Researcher: The target is the DUF86 domain-containing protein from Microbacteriaceae.
Target sequence: MRRTDRECLQDALDHLTVLQAHLAESDRDDQMVMDAAALRLSAAIDSVALVSEETRKGAIDGSSWRLIKSMRNRIVHAYGFMDPAVLRATFDDDIGGFERDVRRLLETLRIG
Starting binder sequence, the first baseline: QREALREILDLLRRLAAGDVDADEVFRDVLAAAEELADEEDEDDDEEDDLWFEIYLELHKFRRRRRRRRRQ

Predicted structure:
């Protein structure tokens, strides 16, 4: 039996928690910190991708999903060419909203 | 699909340059993007690159709006 939608969403939140800890612990100009945070972001997005589309659409609009997934694909396939300022902007501007959407979705799936 | 994404990207770039009315164009772009996002995701590398370019332009626009849009 594969992981449930609830388990996948919890996995995503766990990755985001580690990501936030990395960003809080260290200088954001530290390449090792940025690399670790980028890895956790891609893992969080991949965990949400395992959730059924019907469930995911309950809290994450399609355009928001396509946009954040495009960021994950850039991290995985072309990280060395990516402008670090774009990654920082993602952490500053989008992570909070993404985490909020995932948490809201997980809440709706709770003993519901 | 790729043609529609290129049109959206062109509009966002013109919006960033100040060539068009910002509020109406931005609203139209978001609506068009949402409609395209409902279409089947086929893991097309070129489409993915266009979505990323759209992401970059949206970031530029949203950051300008938060800074009160004065220059």
């Amino acid at each position: 039996m594969r992981r449930t939608d609830r388990e996948c969403l919890q996995d995503a939140l766990d990755h985001l928690t580690v990501l936030q800890a990395h960003l809080a612990e260290s200088d954001r100009d530290d390449q090792m910190v940025m690399d670790a945070a980028a890895l956790r972001l891609s893992a969080a997005i991949d965990s949400v991708a395992l959730v059924s589309e019907e469930t995911r659409k309950g809290a994450i609009d399609g355009s928001s999903w396509r946009l954040i997934k495009s960021m994950r694909n850039r991290i995985v396939h072309a990280y060395g060419f990516m402008d670090p300022a774009v990654l920082r902007a993602t952490f500053d501007d989008d992570i909070g909203g993404f985490e909020r959407d995932v948490r809201r979705l997980l809440e709706t799936l709770r003993i519901g | 699909q790729r043609e529609a994404l290129r049109e959206i990207l062109d509009l966002l770039r013109r919006l960033a340059a100040g060539d068009v009315d910002a509020d109406e164009v931005f609203r139209d772009v978001l609506a068009a993007a949402e409609e395209l996002a409902d279409e089947e995701d086929e893991d097309d590398d070129e489409e993915d690159d266009l979505w990323f370019e759209i992401y970059l332009e949206l970031h530029k626009f949203r950051r300008r709006r938060r800074r009160r849009r004065r220059q």
Every structure and every outcome discussed here is a computed prediction, not a laboratory measurement.

Researcher: Does combining A37I, E40G, L56F and L58Q weaken or strengthen the binder's predicted grip on the target?

Modeller: The predicted grip weakens, so the baseline stays. In the baseline, Ala37 on helix 2 sits against target Gly62 and Ser63, and its backbone hydrogen-bonds to target Arg66. On helix 3, Leu56 meets target Val86 and Leu58 meets target Leu67; Glu40, in the loop, only grazes Arg66. The mutated design has no reliable predicted placement, so its new contacts can't be read. Gln58 probably suits a greasy neighbor less well than leucine, but the four mutations can't be separated.

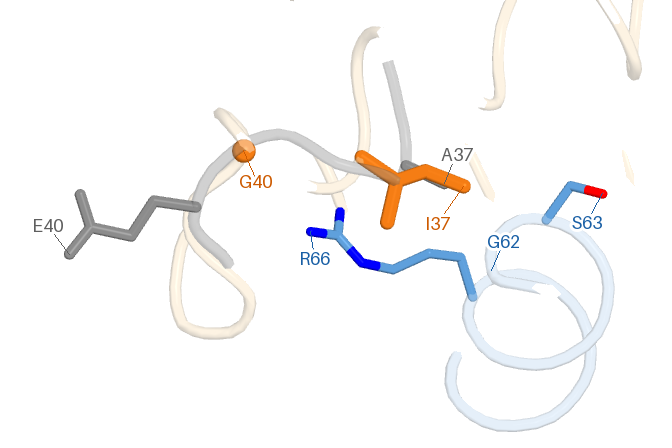
Close-up of A37I and E40G near target Gly62, Ser63 and Arg66, with old side chains gray, new ones orange and target residues blue. The close-ups each come from a single predicted structure, whose polar contacts are dashed; the text counts only contacts that most of the models share.

Researcher: Describe the change in predicted affinity from E34D with L58R.

Modeller: Predicted affinity holds about steady, and the baseline is kept. Glu34, on helix 2, lies uncomfortably close to target Asp61, which is also negative, but its side chain hydrogen-bonds to Ser63 and to the backbone of Gly62 and Ser63. Asp34 keeps both the hydrogen bonds and the clash of charge. On helix 3, Arg58 gives up Leu58's packing on target Leu67 for a salt bridge with target Asp94. Elsewhere, binder Asp41 loses its contacts with target Arg66 and Lys69. Gains and losses may roughly cancel.

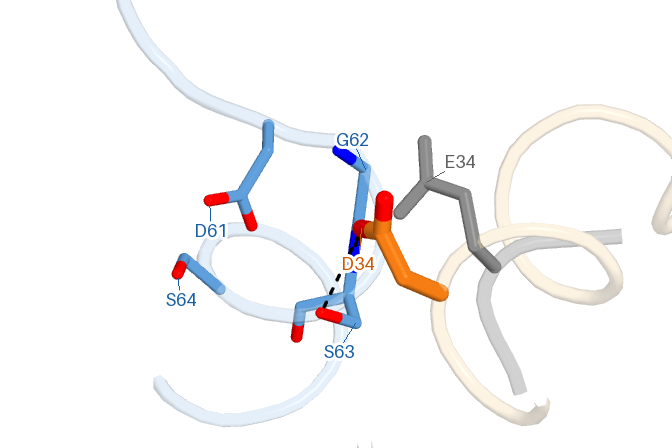
Close-up of E34D, with target Asp61, Gly62, Ser63 and Ser64.

Researcher: Compared with the baseline, does the version with E39M, D41S, W51H and L58F have better predicted binding?

Modeller: No, predicted binding declines, and the baseline is unchanged. Trp51 on helix 3 covers target Arg66 and Leu67 in the baseline. Asp41, in the loop, forms a salt bridge with target Lys69, while the backbone of Glu39 hydrogen-bonds to Arg66 and Leu58 packs on Leu67. No dependable pose emerges for the mutated design. Histidine is smaller and more polar than tryptophan, so it likely covers this surface less well, and serine can't replace aspartate's charge. How much each mutation matters remains unknown.

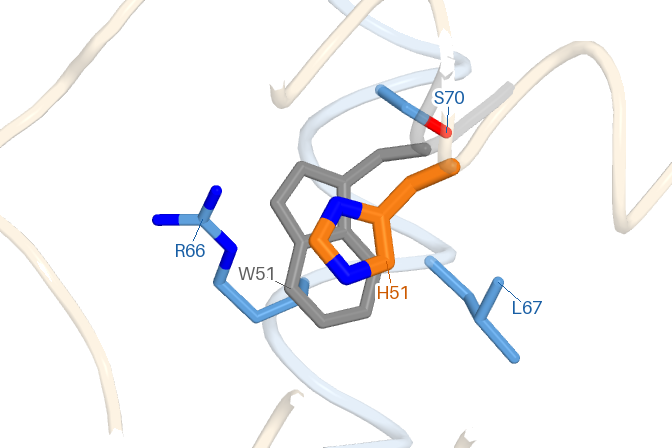
Close-up of W51H, with target Arg66, Leu67 and Ser70.

Researcher: Is the R66K variant predicted to bind worse than the baseline?

Modeller: No, it is predicted to be equivalent, and the baseline stays. Binder Arg66, near the end of helix 3, forms a salt bridge with target Asp93. Lys66 forms the same one. Both side chains are long and positively charged, which is probably what this acidic spot asks for.

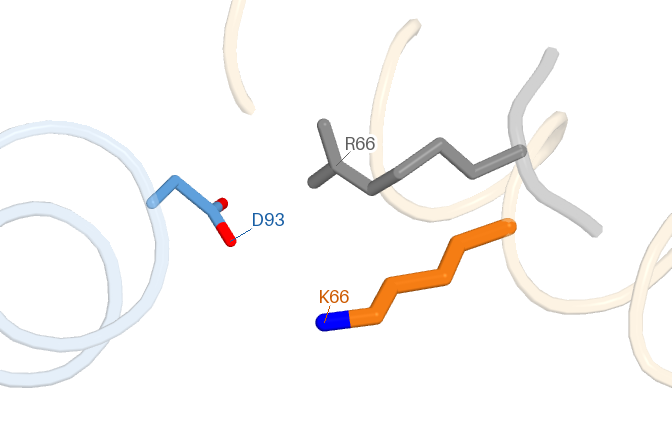
Close-up of R66K, with target Asp93.

Researcher: In short, what is the expected effect of A37Y on binding?

Modeller: It is expected to diminish binding, so the baseline is retained. This is a single mutation, so the decline belongs to it. Ala37 is a small residue resting on target Gly62 and Ser63, with its backbone bonded to target Arg66. With tyrosine there, the predicted complex is no longer well defined. The likely problem is bulk: a large ring where the baseline has only a methyl group.

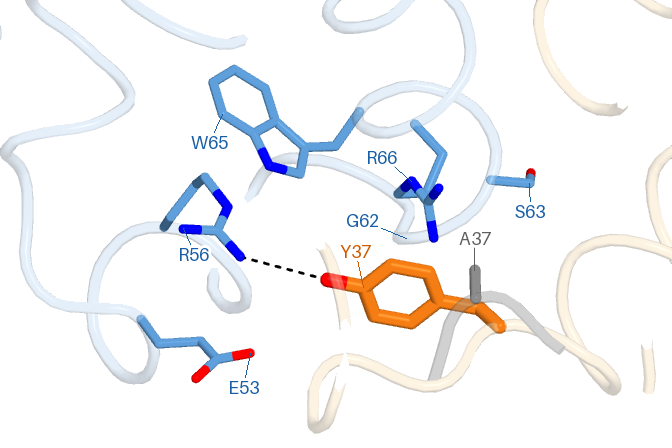
Close-up of A37Y, with target Glu53, Arg56, Gly62, Ser63, Trp65 and Arg66.

Researcher: Do A37Q, H59Y and R66N together weaken or strengthen the predicted grip?

Modeller: They weaken it, and the baseline stands. Besides Ala37's contacts, the baseline has His59 on helix 3 packing on target Ala89 and Asp93 and hydrogen-bonding to Asp93 and Asp94. Binder Arg66 adds its salt bridge with Asp93. The mutated design has no trustworthy pose. Asparagine is uncharged, so it can't make that salt bridge, which may contribute. The result doesn't show which of the three mutations does the most harm.

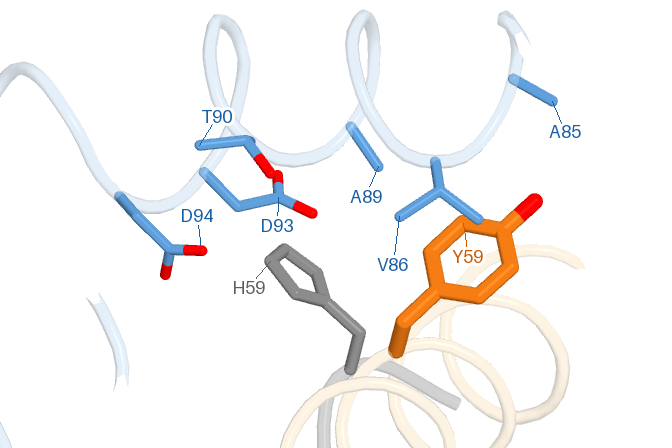
Close-up of H59Y, with target Ala85, Val86, Ala89, Thr90, Asp93 and Asp94.

Researcher: Describe the change in predicted affinity from E34K with E39G.

Modeller: Predicted affinity is about level, so the baseline doesn't change. Lys34 still packs on target Asp61 and removes the like-charge contact, but Glu34's hydrogen bonds to Gly62 and Ser63 disappear. That looks like a trade of one benefit for another. Gly39 keeps the hydrogen bond to target Arg66, as expected when the binder's backbone makes it.

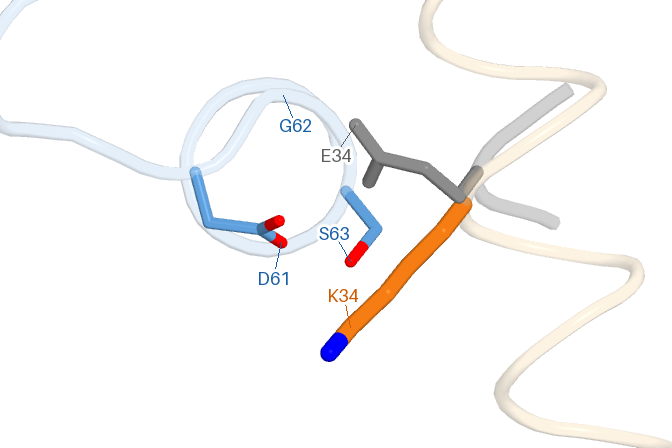
Close-up of E34K, with target Asp61, Gly62 and Ser63.

Researcher: Compared with the baseline, does the D41G and H59Q version have improved predicted binding?

Modeller: Yes, predicted binding improves, and this design becomes the baseline. Gly41 loses the salt bridge with target Lys69, but nearby Asp43 now forms one with target Arg66. Gln59 gives up His59's hydrogen bonds to Asp93 and Asp94. Instead it bonds to Thr90 and the backbone of Val86, and packs on Val86 and Ala89. Glutamine can offer both polar and nonpolar contact, which may suit this mixed surface. The two mutations aren't tested apart.

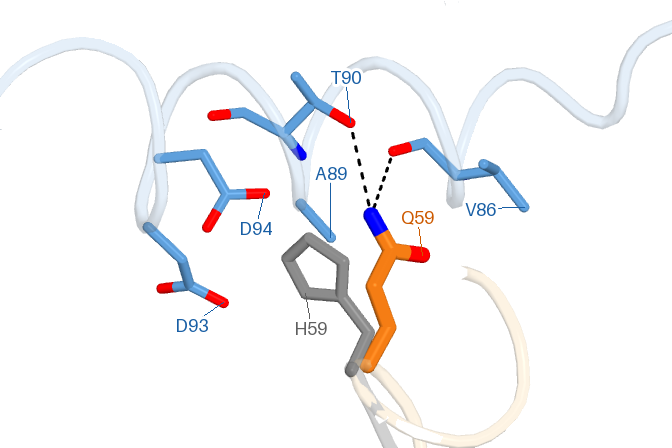
Close-up of H59Q, with target Val86, Ala89, Thr90, Asp93 and Asp94.

Researcher: Is the A33M variant predicted to bind worse than this new baseline?

Modeller: No, it is predicted to bind better, and it is carried forward as the baseline. Ala33, on helix 2, just brushes target Ser63. Met33 packs on both Ser63 and Leu67, although Ile54 loses its own contact with Leu67. As the only mutation, A33M earns the credit. Methionine's longer, nonpolar side chain plausibly reaches a greasy patch that alanine can't.

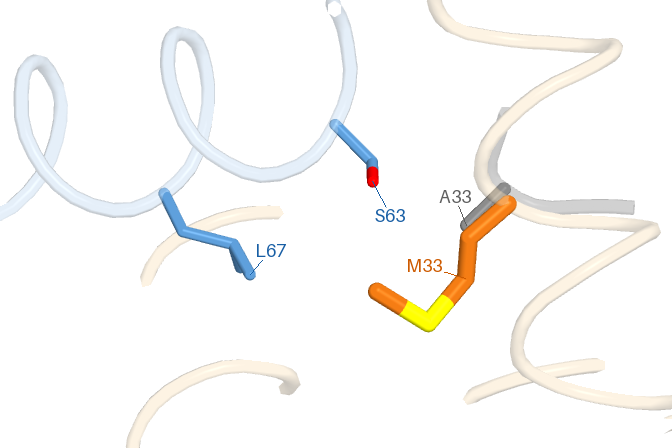
Close-up of A33M, with target Ser63 and Leu67.

Researcher: In short, what is the expected effect of L36R, L58K and R62K on binding?

Modeller: They are expected to diminish binding, so the A33M design remains the baseline. Lys58 still packs on target Leu67, and Lys62 keeps Arg62's salt bridge with target Asp94. Arg36, on helix 2, loses even the slight touch Leu36 had on target Arg66. Meanwhile, Met33 loses its packing on Ser63 and Leu67. That loss is a plausible reason for the decline, though no single mutation can be blamed.

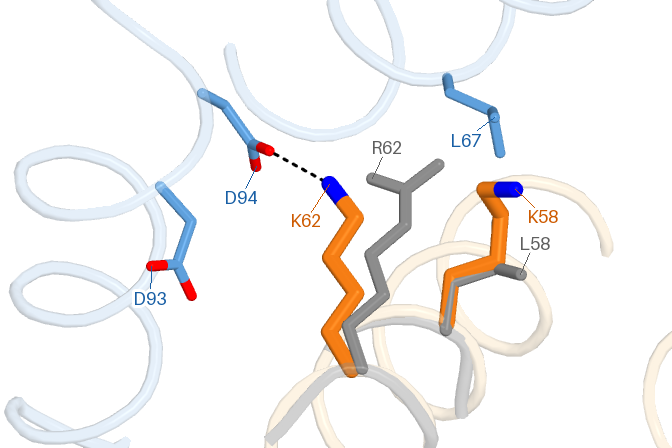
Close-up of R62K and L58K, with target Leu67, Asp93 and Asp94.

Researcher: Do E40M, D43P and Y55L weaken or strengthen the predicted grip?

Modeller: They strengthen it, and the triple mutant becomes the baseline. Glu40 sits near target Glu53, a like charge; Met40 removes that and bonds through its backbone to target Arg66. Pro43 still packs on Arg66 but loses Asp43's salt bridge. On helix 3, Leu55 keeps Tyr55's packing on target Leu67 and Met71 while losing its contacts with Thr90 and Asp94. Binder Glu42 gains a salt bridge with Lys69. Relief of the like charge may help, but the gain belongs to the set.

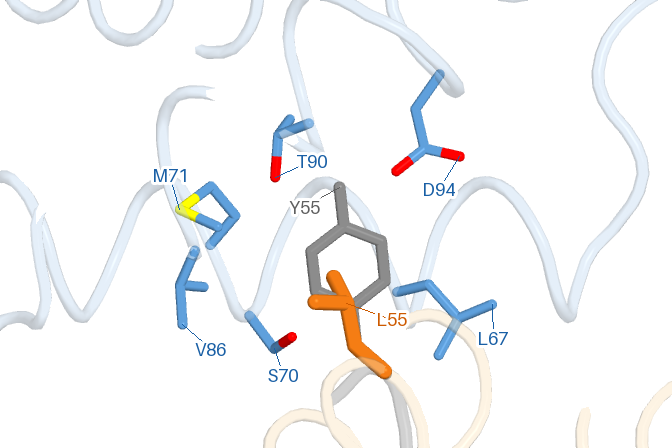
Close-up of Y55L, with target Leu67, Ser70, Met71, Val86, Thr90 and Asp94.

Researcher: Describe the change in predicted affinity from M33V.

Modeller: Predicted affinity falls, and the baseline keeps Met33. Val33 barely meets target Ser63 and loses Leu67 altogether. Trp51 also loses its packing on Ser63, and Pro43 its packing on target Arg66. Valine is nonpolar too, so its shorter side chain is the likelier shortcoming.

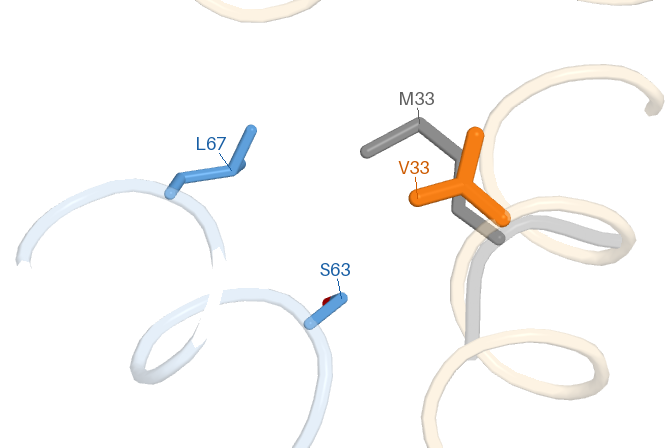
Close-up of M33V, with target Ser63 and Leu67.

Researcher: Compared with the baseline, does the version with E42R, P43F, L55K and R66M have better predicted binding?

Modeller: No, predicted binding declines sharply, and the baseline is kept. The mutations replace Glu42, which pairs with target Lys69; Pro43, which packs on target Arg66; Leu55, which packs on Leu67 and Met71; and binder Arg66, which pairs with Asp93. No credible pose remains. E42R puts a positive charge where a positive lysine was being met, and R66M removes a useful one. Those charge changes probably hurt, but their separate shares are unknown.

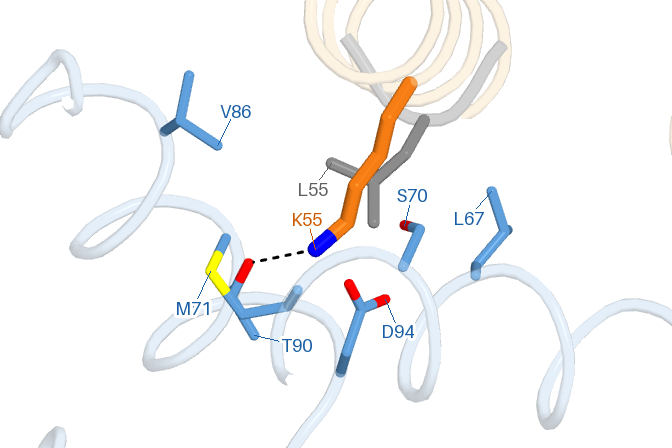
Close-up of L55K, with target Leu67, Ser70, Met71, Val86, Thr90 and Asp94.

Researcher: Is the variant with Q1H, L12V, D38E and R70A predicted to bind worse than the baseline?

Modeller: No, it is predicted to bind better, and it becomes the baseline. The contacts don't explain why. Positions 1 and 70 lie near the chain ends, 12 is on helix 1 and 38 on helix 2, and none has a steady target contact before or after. The improvement can't be assigned to any one of them.

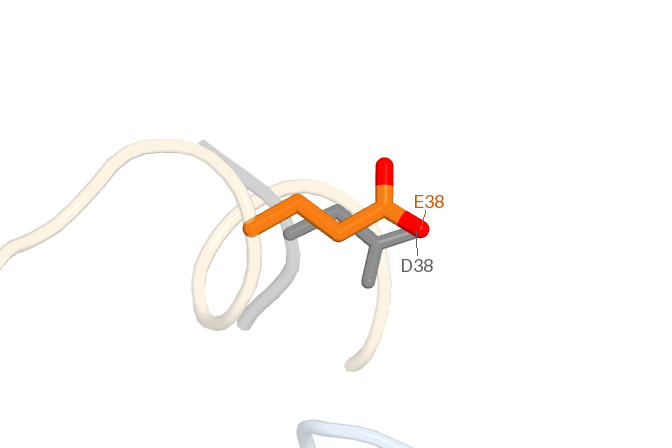
Close-up of D38E, with no target residue near enough to be drawn.

Researcher: In short, what is the expected effect of E34K with I54Y on binding?

Modeller: It is expected to diminish binding greatly, so the baseline stays. Lys34 again loses the hydrogen bonds to target Gly62 and Ser63. Tyr54, on helix 3, still packs on target Leu67, as Ile54 does, but Met33 loses both Ser63 and Leu67. Tyrosine's bulk may disturb that shared patch. E34K is also present, so the blame stays divided.

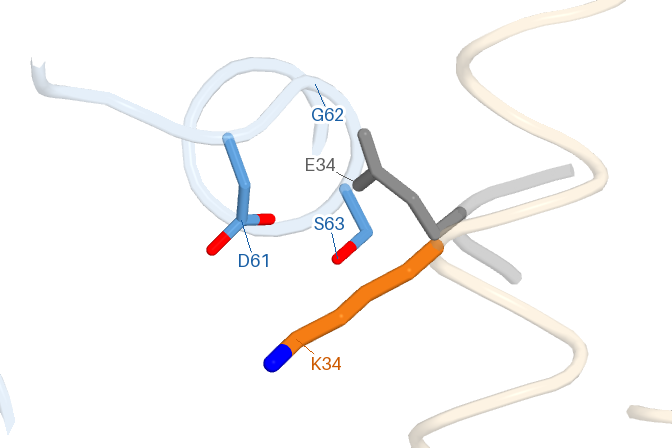
Close-up of E34K, with target Asp61, Gly62 and Ser63.

Researcher: Do F52L, I54V, L56F and L58F weaken or strengthen the predicted grip?

Modeller: They weaken it, and the baseline remains. All four helix 3 positions pack on the target: Leu52 on Ser70, Met71 and Arg74, Val54 and Phe58 on Leu67, and Phe56 on Val86. Yet Glu34 loses its side-chain hydrogen bonds to Gly62 and Ser63. That loss may account for the decline, but which mutation causes it is unclear.

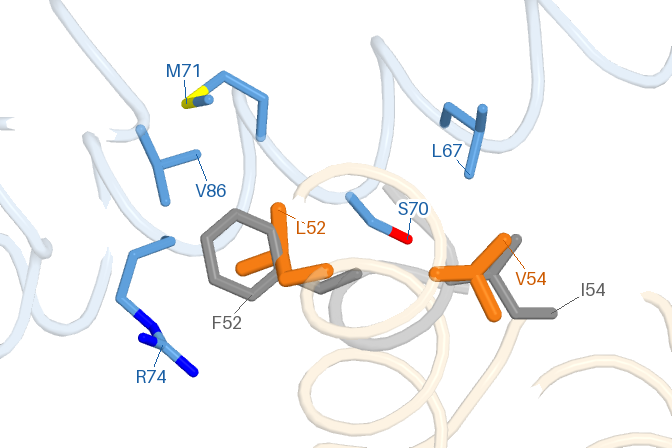
Close-up of F52L and I54V, with target Leu67, Ser70, Met71, Arg74 and Val86.

Researcher: Which design is the overall best?

Modeller: It is the one that adds Q1H, L12V, D38E and R70A to the earlier gains. It is predicted to bind far better than the starting design.
Final binder sequence: HREALREILDLVRRLAAGDVDADEVFRDVLAAMEELAEEMGEPDDEEDDLWFEILLELQKFRRRRRRRRAQ

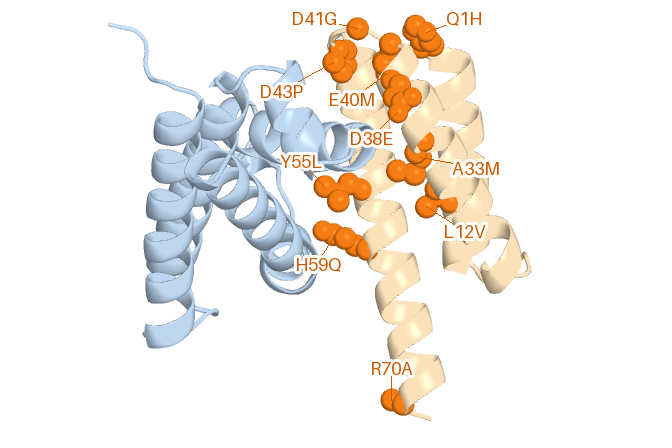
The whole final complex, with the target pale blue, the binder pale orange and the side chains that differ from the start shown as orange spheres.

Researcher: What does this target want from a binder?

Modeller: The predictions favor a nonpolar center around target Leu67 and Met71, edged by polar and charged contacts. Position 33 has the clearest evidence: methionine beats both alanine and valine in single mutations. Position 37 favors small alanine; tyrosine fails alone, and isoleucine and glutamine appear only in weaker sets.

On helix 3, Trp51, Phe52, Ile54, Leu55 and Leu56 supply the nonpolar surface. Leucine at 55 belongs to a successful set, lysine to a failed one. No replacement at 58 brings a gain, though none is tested alone.

At the edges, position 66 wants a long positive side chain facing Asp93, and arginine and lysine serve equally. Arg62 faces Asp94, Asp49 pairs with target Arg74, and Asp48 hydrogen-bonds to Asn73. Gln59 suits the Val86 to Thr90 stretch, within a set that improves. Glu34 is useful for its hydrogen bonds despite nearby Asp61; aspartate and lysine are tolerated in some combinations. In the loop, Gly41, Met40 and Pro43 all arrive in improved sets.

What to avoid, on these predictions, is bulk at 37, a short side chain at 33, loss of charge at 66, and changes that pull Met33 off its patch. The last two cautions rest on combined mutations, so they are weaker.